Side-chain changes in a nanobody against a Bifidobacterium DUF3592 domain

A tryptophan on a β-strand is the landmark of this site on a DUF3592 domain-containing protein from Bifidobacterium. The binder is a 118-residue nanobody. All structures and effects described here are computed predictions, and none has been tested in a binding experiment.

Target sequence: MFGASRRRTAACWGTIVRNGRLGGSGTISVTVEFQVNGVVFRFEEPLHMKSSAIKIGPIPVGQRWTPVMEHTDVGDAVVVCFDPANPRNAAMRDNVGGITVE

Starting nanobody sequence: QVQLVESGGGLVQAGGSLRLSCAASGSVSSIKYMGWYRQAPGKQRDFLAVIAKRGRTNYADSVKGRFTISRDNAKNTAYLQMNSLKVEDTAVYYCAAQLNPYTPNFYWGQGTQVTVSS

Predicted complex (target, then binder):
Amino acid sequence: MFGASRRRTAACWGTIVRNGRLGGSGTISVTVEFQVNGVVFRFEEPLHMKSSAIKIGPIPVGQRWTPVMEHTDVGDAVVVCFDPANPRNAAMRDNVGGITVE
Amino acid sequence: QVQLVESGGGLVQAGGSLRLSCAASGSVSSIKYMGWYRQAPGKQRDFLAVIAKRGRTNYADSVKGRFTISRDNAKNTAYLQMNSLKVEDTAVYYCAAQLNPYTPNFYWGQGTQVTVSS
Repeated sequence: MFGASRRRTAACWGTIVRNGRLGGSGTISVTVEFQVNGVVFRFEEPLHMKSSAIKIGPIPVGQRWTPVMEHTDVGDAVVVCFDPANPRNAAMRDNVGGITVE
Repeated sequence: QVQLVESGGGLVQAGGSLRLSCAASGSVSSIKYMGWYRQAPGKQRDFLAVIAKRGRTNYADSVKGRFTISRDNAKNTAYLQMNSLKVEDTAVYYCAAQLNPYTPNFYWGQGTQVTVSS
């Protein structure tokens, strides 16, 4: 969303209330709940991922994808950035980037 | 029902330190998160720090390295250690608690004033 992140000038803590999984072991998305002035908001956010090779000796045999964020379990607290005029416009602060270019 | 009472606010010189406490009472066994916010006159309430029952923490970028949240589960009390205080840290500091992430059970204390002078 071009421009939407610039409006997210407020922050609060939120809680992961559900995660989505790939193959039963890998988390690929989370649902986050937070409150503004007693009103509950909820959003789903795909996790930004990083990859590394899976190797047997020197031979790459696949790719491992892990979240950029450290803590993605149900019940984990996360920092939520949101637009105070429209709190449905929200994202997790630490779910950014992917491969760090610099 | 949870009640939160902040203490430890007051007047402190810039560069100094202050420790805030937030004692929880009532249905305290169900508190999953405790945290701190602050609000200066004419500004929106700012998130500072949160701590989980098991001790995991998150901080706002503006206070990282200067403020430390901690928790004593036996006393149902959260603490905010504030070091290297600046005049711009002057605000009312609010304790908050969340019981269950699946329901809107978010509780606030009444606030404690922190005033940082030169």

Numbering is sequential along each chain and follows no antibody scheme. In the starting model, nanobody Tyr33, Tyr37, Phe47, Val50, Ala96, Gln98 and Phe106 surround the tryptophan, target Trp13. CDR2 lies along target His71, Asp76, Ala77 and Val79, while CDR3 reaches target Thr15, Val17 and Val40. Framework Asp61 forms a salt bridge with target Arg93. Each variant is made from and compared with the parent sequence, meaning the best design up to that point.

1. Phe106Ile replaces a CDR3 ring that rests against target Trp13. Predicted affinity is lower, and the parent sequence stays. The variant cannot be docked with confidence, but a short, branched side chain may cover the flat indole less well than a longer one.

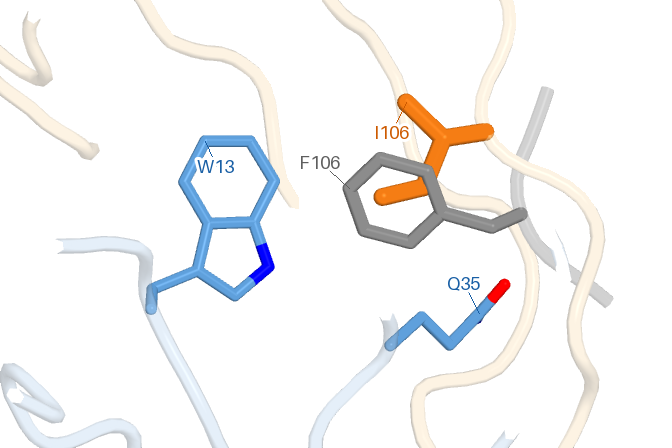
Phe106Ile near target Trp13 and Gln35, with the old side chain in gray, the new one in orange and target residues in blue. Only one of the repeated predictions is pictured each time, with dashes for its possible hydrogen bonds; the text counts only contacts that most of the models share.

2. Val50Ala shortens a CDR2 side chain that also touches target Trp13. The change is expected to reduce affinity and is dropped. No reliable complex emerges; removing two methyl groups probably leaves a gap beside the tryptophan.

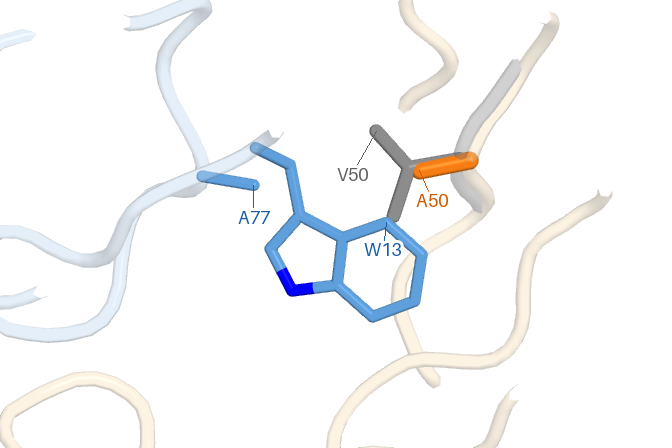
Val50Ala, overlaid on the parent pose, with target Trp13 and Ala77.

3. Tyr59Thr alters a CDR2 residue whose backbone hydrogen-bonds to target Arg93. Predicted affinity falls, so Tyr59 remains. The binding mode becomes uncertain. Threonine has the same backbone groups, so the contact does not explain the loss, though the ring may help hold this segment in position.

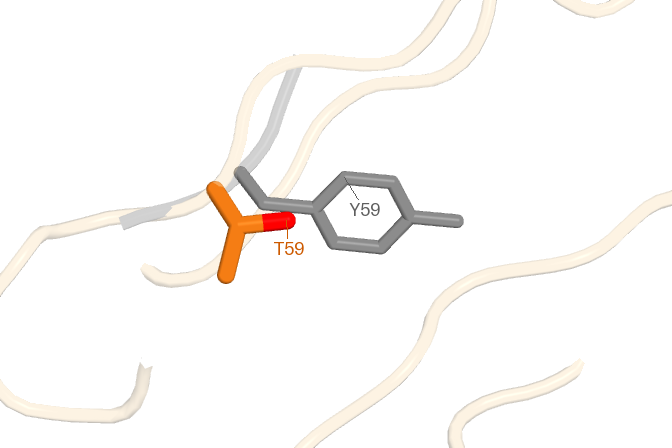
Tyr59Thr, with no target residue near enough to be drawn.

4. Val50Ile adds one carbon to the CDR2 valine next to target Trp13. This is expected to reduce affinity, and the parent sequence is kept. Again the complex is poorly defined. With both alanine and isoleucine faring worse, the space seems closely matched to valine.

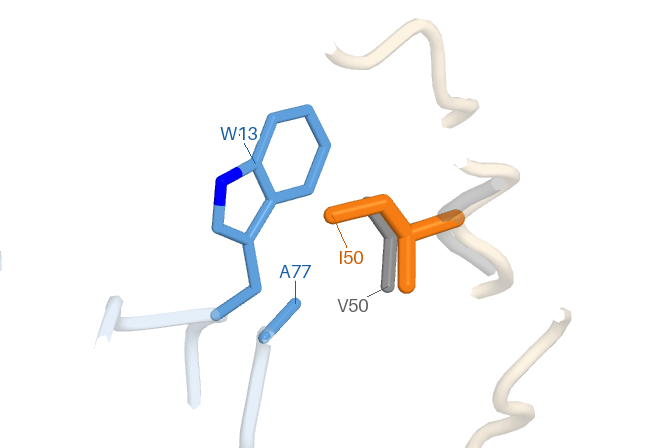
Val50Ile beside target Trp13 and Ala77.

5. Pro101Ser and Phe106Arg change two CDR3 residues, which touch target Thr15 and Trp13, respectively. Together they are expected to enhance affinity greatly, and the variant becomes the parent sequence. Ser101 keeps the contact with target Thr15 and adds a backbone hydrogen bond to it, plausibly because serine has the amide hydrogen that proline lacks. Arg106 lies against target Trp13, where a cation–π interaction is possible. Nanobody Tyr33 also gains contact with target Gly75, and nanobody Arg56 a salt bridge with target Asp73. Neither change is tested alone, so the credit cannot be divided.

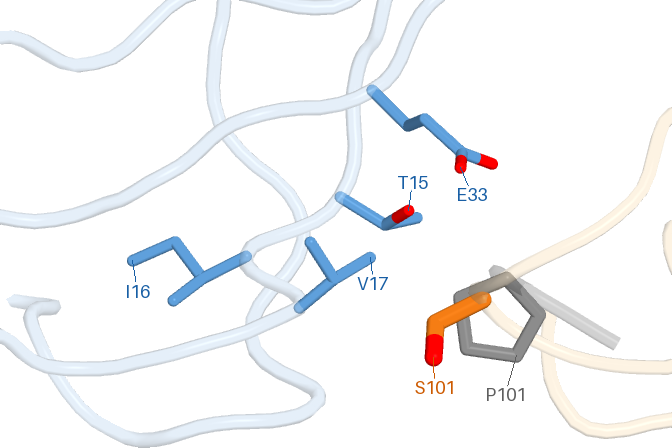
Pro101Ser with target Thr15, Ile16, Val17 and Glu33.

6. Pro104Ser and Arg106Gln replace the CDR3 residues that sit against target Val40 and Trp13. Predicted affinity is essentially unchanged, and the pair is not adopted. Ser104 only grazes target Gln35, and Gln106 only grazes Trp13. Nanobody Tyr33 and Tyr37 gain hydrogen bonds to the target backbone at Ala77 and Trp13, which may offset looser packing here and around nanobody Tyr33 and Val50.

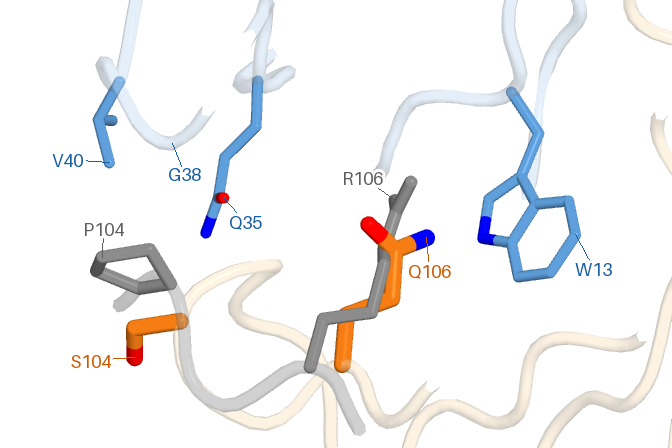
Pro104Ser and Arg106Gln with target Trp13, Gln35 and Val40.

7. Val50Met puts a long, flexible side chain in place of the CDR2 valine, which now touches target Trp13 and Ala77. Predicted affinity is lower, and valine stays. Met50 keeps both contacts and reaches target Val78, and new hydrogen bonds appear nearby. However, nanobody Tyr33 loses its packing against target Thr15 and Gly75, and nanobody Arg56 its salt bridge with target Asp73. The extra bulk probably shifts the surrounding fit.

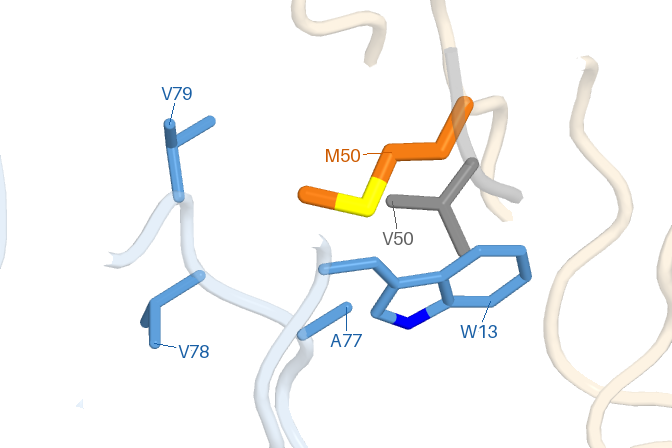
Val50Met among target Trp13, Ala77, Val78 and Val79.

8. Tyr102Val removes a CDR3 ring that leans on target Val17. The change is expected to reduce affinity sharply and is discarded. The model gives no dependable placement for the nanobody. Valine is hydrophobic, but may be too short to cover this edge of the site.

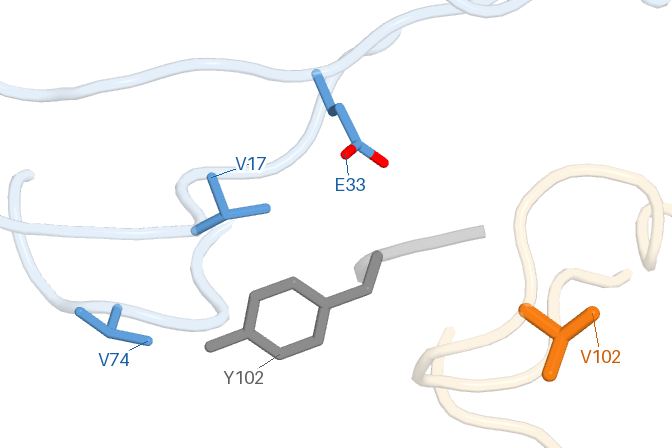
Tyr102Val, overlaid on the parent pose, with target Val17, Glu33 and Val74.

9. Gly35Phe introduces a ring at a CDR1 position that only brushes target Trp13. Predicted affinity is much lower, so glycine is retained. No trustworthy binding mode is found. The absence of a side chain here probably provides the room that the tryptophan occupies.

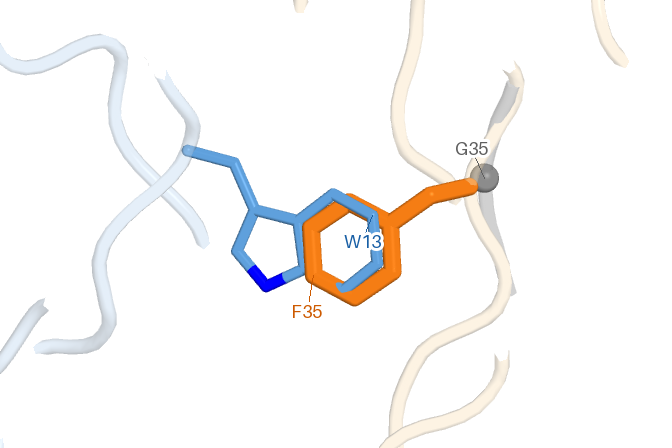
Gly35Phe, overlaid on the parent pose, with target Trp13.

10. Arg56Asn replaces a CDR2 arginine that touches target His71 and Asp76 and forms salt bridges with Asp73 and Asp76. Predicted affinity is higher, and the change is carried forward. Asn56 stays against target His71 and hydrogen-bonds to the backbone of Ala77. The salt bridges disappear, as does the packing of nanobody Ser101 against target Thr15. Exposed ion pairs may return too little to repay the cost of ordering and desolvating a long, charged side chain.

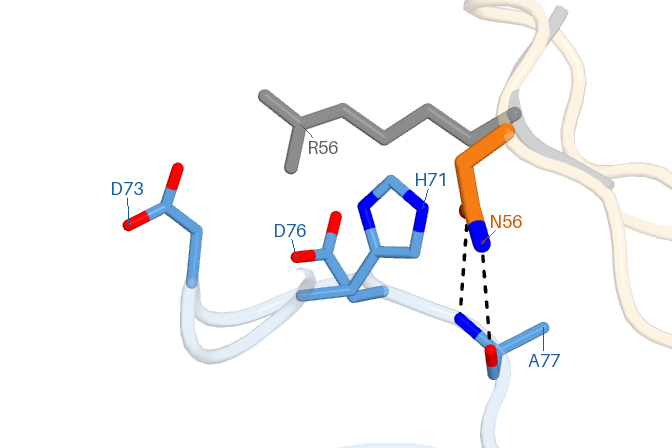
Arg56Asn with target His71, Asp73, Asp76 and Ala77.

11. Asn58Leu changes a CDR2 residue that touches target Val79 and hydrogen-bonds to target Arg93 and the Ala77 backbone. A large drop in affinity is predicted, and Asn58 stays. The docking is unreliable. Leucine is similar in size but has no side-chain donor or acceptor, so it likely leaves these polar groups without a partner.

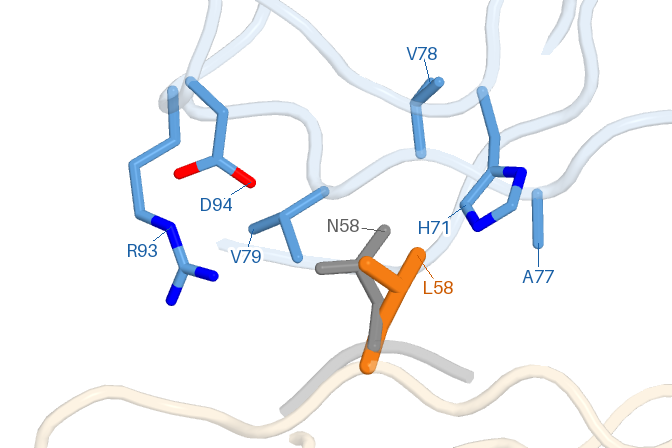
Asn58Leu with target Ala77, Val79 and Arg93.

12. Asn105Arg lengthens a CDR3 residue that has no consistent contact with the target. It is expected to reduce affinity and is set aside. Arg105 makes only marginal contact with target Gln35, which does not account for the loss.

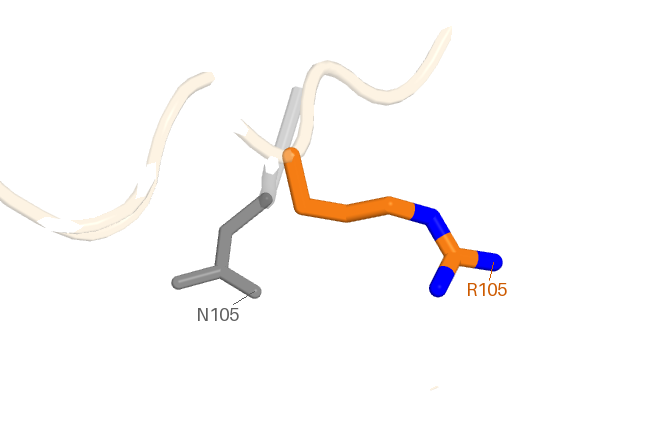
Asn105Arg, with no target residue close enough to appear.

13. Gly35Arg places a long, charged side chain at the CDR1 glycine bordering target Trp13. Predicted affinity falls steeply, and the parent sequence stands. As with phenylalanine, the complex is left ill-defined. Similar results from such different side chains point to crowding as the cause.

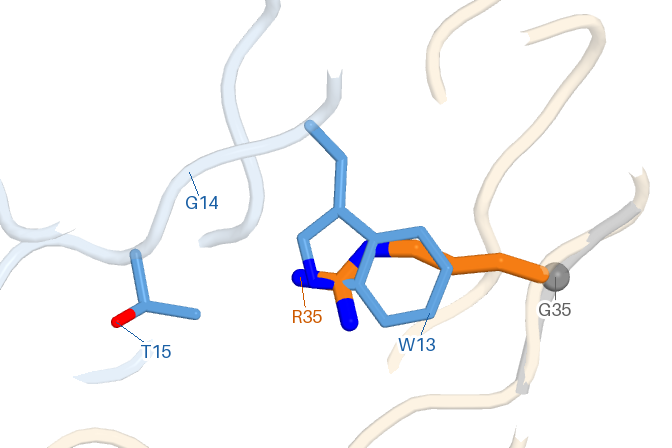
Gly35Arg, overlaid on the parent pose, with target Trp13, Gly14 and Thr15.

14. Ser101Leu changes the CDR3 residue whose backbone hydrogen-bonds to target Thr15. The change is expected to enhance affinity and enters the parent sequence. Leu101 gives up that bond but nestles against target Thr15, Val17 and Gly75, while nanobody Arg106 gains a hydrogen bond to the backbone of target Trp13. Covering this largely nonpolar patch appears to be worth more than the bond it replaces.

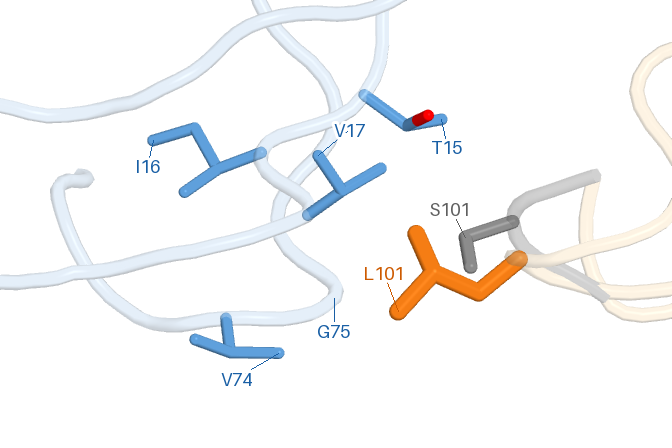
Ser101Leu with target Thr15, Val17, Val74 and Gly75.

15. Asn56Gly removes the CDR2 side chain that meets target His71 and the Ala77 backbone. Predicted affinity holds level, and Asn56 is kept. Gly56 makes no lasting contact with the target. The gain in variant 10 therefore probably owes more to removing arginine than to the bond that asparagine forms.

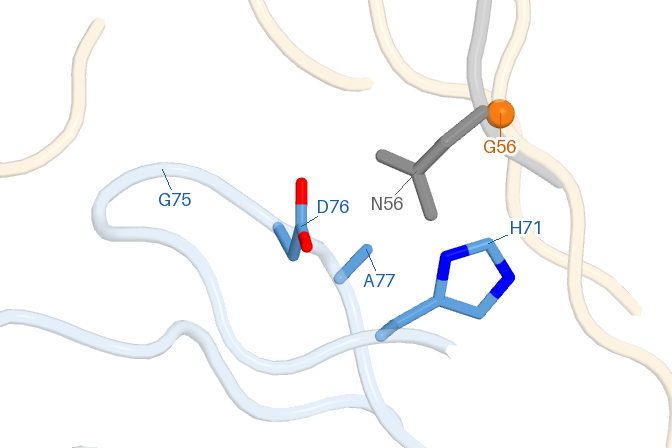
Asn56Gly with target His71, Asp76 and Ala77.

16. Val50Leu and Tyr59Val alter two CDR2 residues, the first touching target Trp13 and Ala77 and the second bonded through its backbone to target Arg93. The pair is expected to reduce affinity severely and is not kept. The nanobody cannot be placed with any certainty. Other changes at each position have already lowered predicted affinity, so either or both could be responsible.

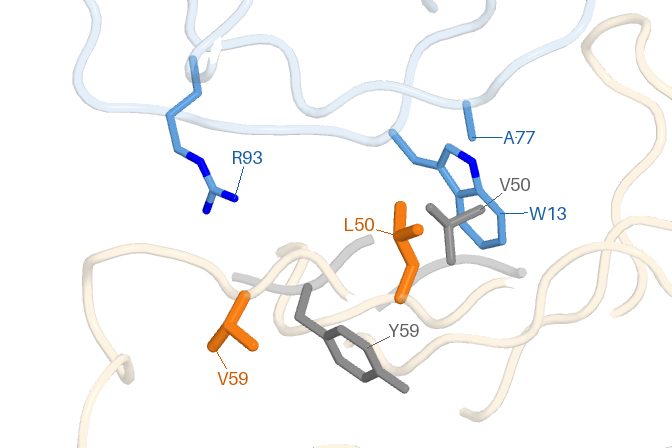
Val50Leu and Tyr59Val with target Trp13, Ala77 and Arg93.

17. Asn105Arg is now made in the parent sequence containing Leu101, where CDR3 Asn105 lightly touches target Gln35. Predicted affinity is about the same, and asparagine remains. Arg105 has the same faint contact, and nanobody Gln98 loses its hydrogen bond to target Trp13. The contacts do not explain the difference from variant 12, but arginine helps in neither background.

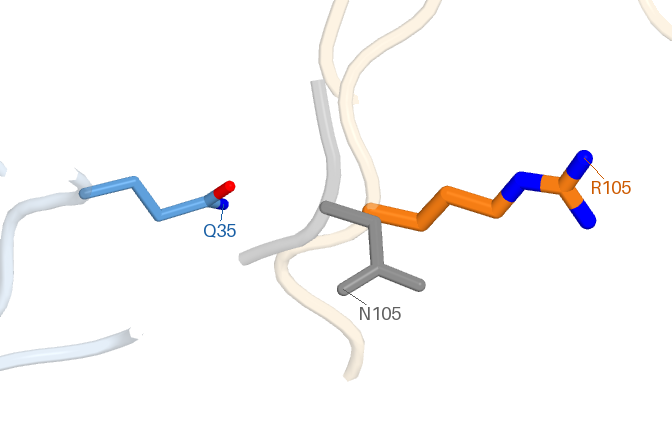
Asn105Arg near target Gln35.

18. Arg54Ser replaces a CDR2 arginine that touches target Gly75, hydrogen-bonds to the Val74 backbone and forms a salt bridge with Asp76. No real change in affinity is predicted, so the parent sequence stays. Ser54 has no stable target contact, and nanobody Arg106 loses its bond to the target Trp13 backbone. New hydrogen bonds from nanobody Asn56 to target His71 and from the nanobody Leu101 backbone to target Thr15 may compensate. As at position 56, pairing with the acidic loop seems dispensable.

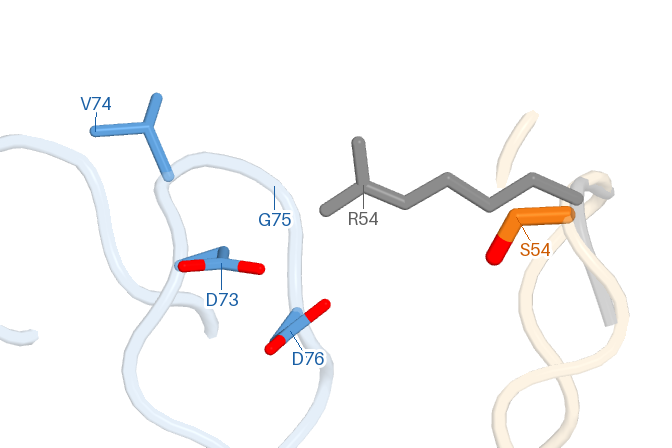
Arg54Ser with target Asp73, Val74, Gly75 and Asp76.

19. Tyr33His shrinks a CDR1 ring that contacts target Trp13, Thr15, Gly75 and Ala77 and hydrogen-bonds to the Gly75 backbone. Predicted affinity is lower, and tyrosine is retained. His33 keeps that bond and adds one to target Thr15, but no longer packs against Gly75. Despite other polar gains, nanobody Asn56 and Asn58 lose hydrogen bonds to target Ala77 and Arg93, respectively, and nanobody Leu101 leaves target Val17. The larger ring may seat the neighboring loops better.

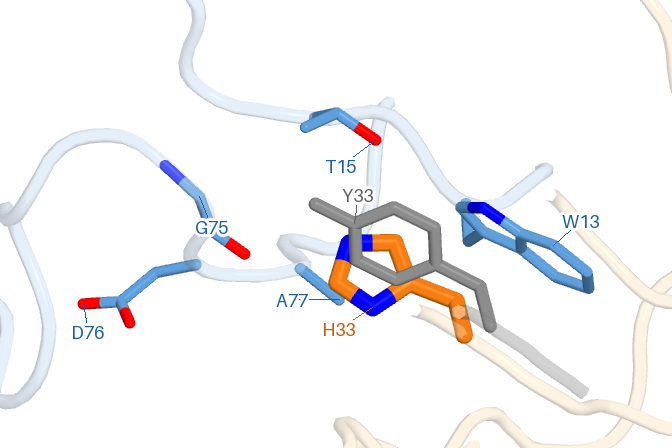
Tyr33His with target Trp13, Thr15, Gly75 and Ala77.

The best design overall is variant 14, which differs from the start by Arg56Asn, Pro101Leu and Phe106Arg. Its predicted affinity is much higher than that of the starting nanobody, although the modelled interface is only moderately confident.

Final nanobody sequence: QVQLVESGGGLVQAGGSLRLSCAASGSVSSIKYMGWYRQAPGKQRDFLAVIAKRGNTNYADSVKGRFTISRDNAKNTAYLQMNSLKVEDTAVYYCAAQLNLYTPNRYWGQGTQVTVSS

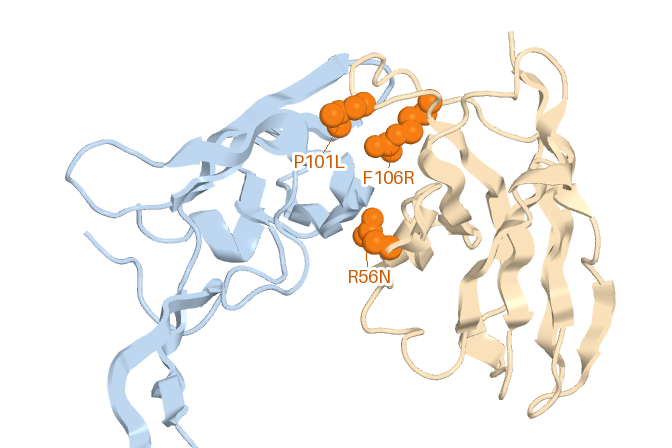
The final complex, with the target in pale blue, the nanobody in pale orange and side chains that differ from the start as orange spheres.

The predictions favor a binder that fits closely around target Trp13. On the nanobody, this means tyrosine at 33, valine at 50 and glycine at 35, with Tyr37, Phe47, Ala96 and Gln98 completing the enclosure, though these are never varied. Arginine suits position 106, but its individual contribution is unresolved. Beside the tryptophan, the models prefer leucine to serine at 101, where it covers target Thr15, Val17 and Gly75, and tyrosine to valine at 102. Toward target Ala77 and Arg93, they favor the hydrogen-bonding amide of nanobody Asn58 and an intact Tyr59.

Salt bridges to target Asp73 and Asp76 appear optional: nanobody position 56 does better with asparagine or glycine than with arginine, and position 54 tolerates serine. The changes to avoid, by these predictions, are adding bulk at 35, resizing Val50, shrinking the tyrosines at 33, 59 or 102, making 58 nonpolar and placing isoleucine at 106.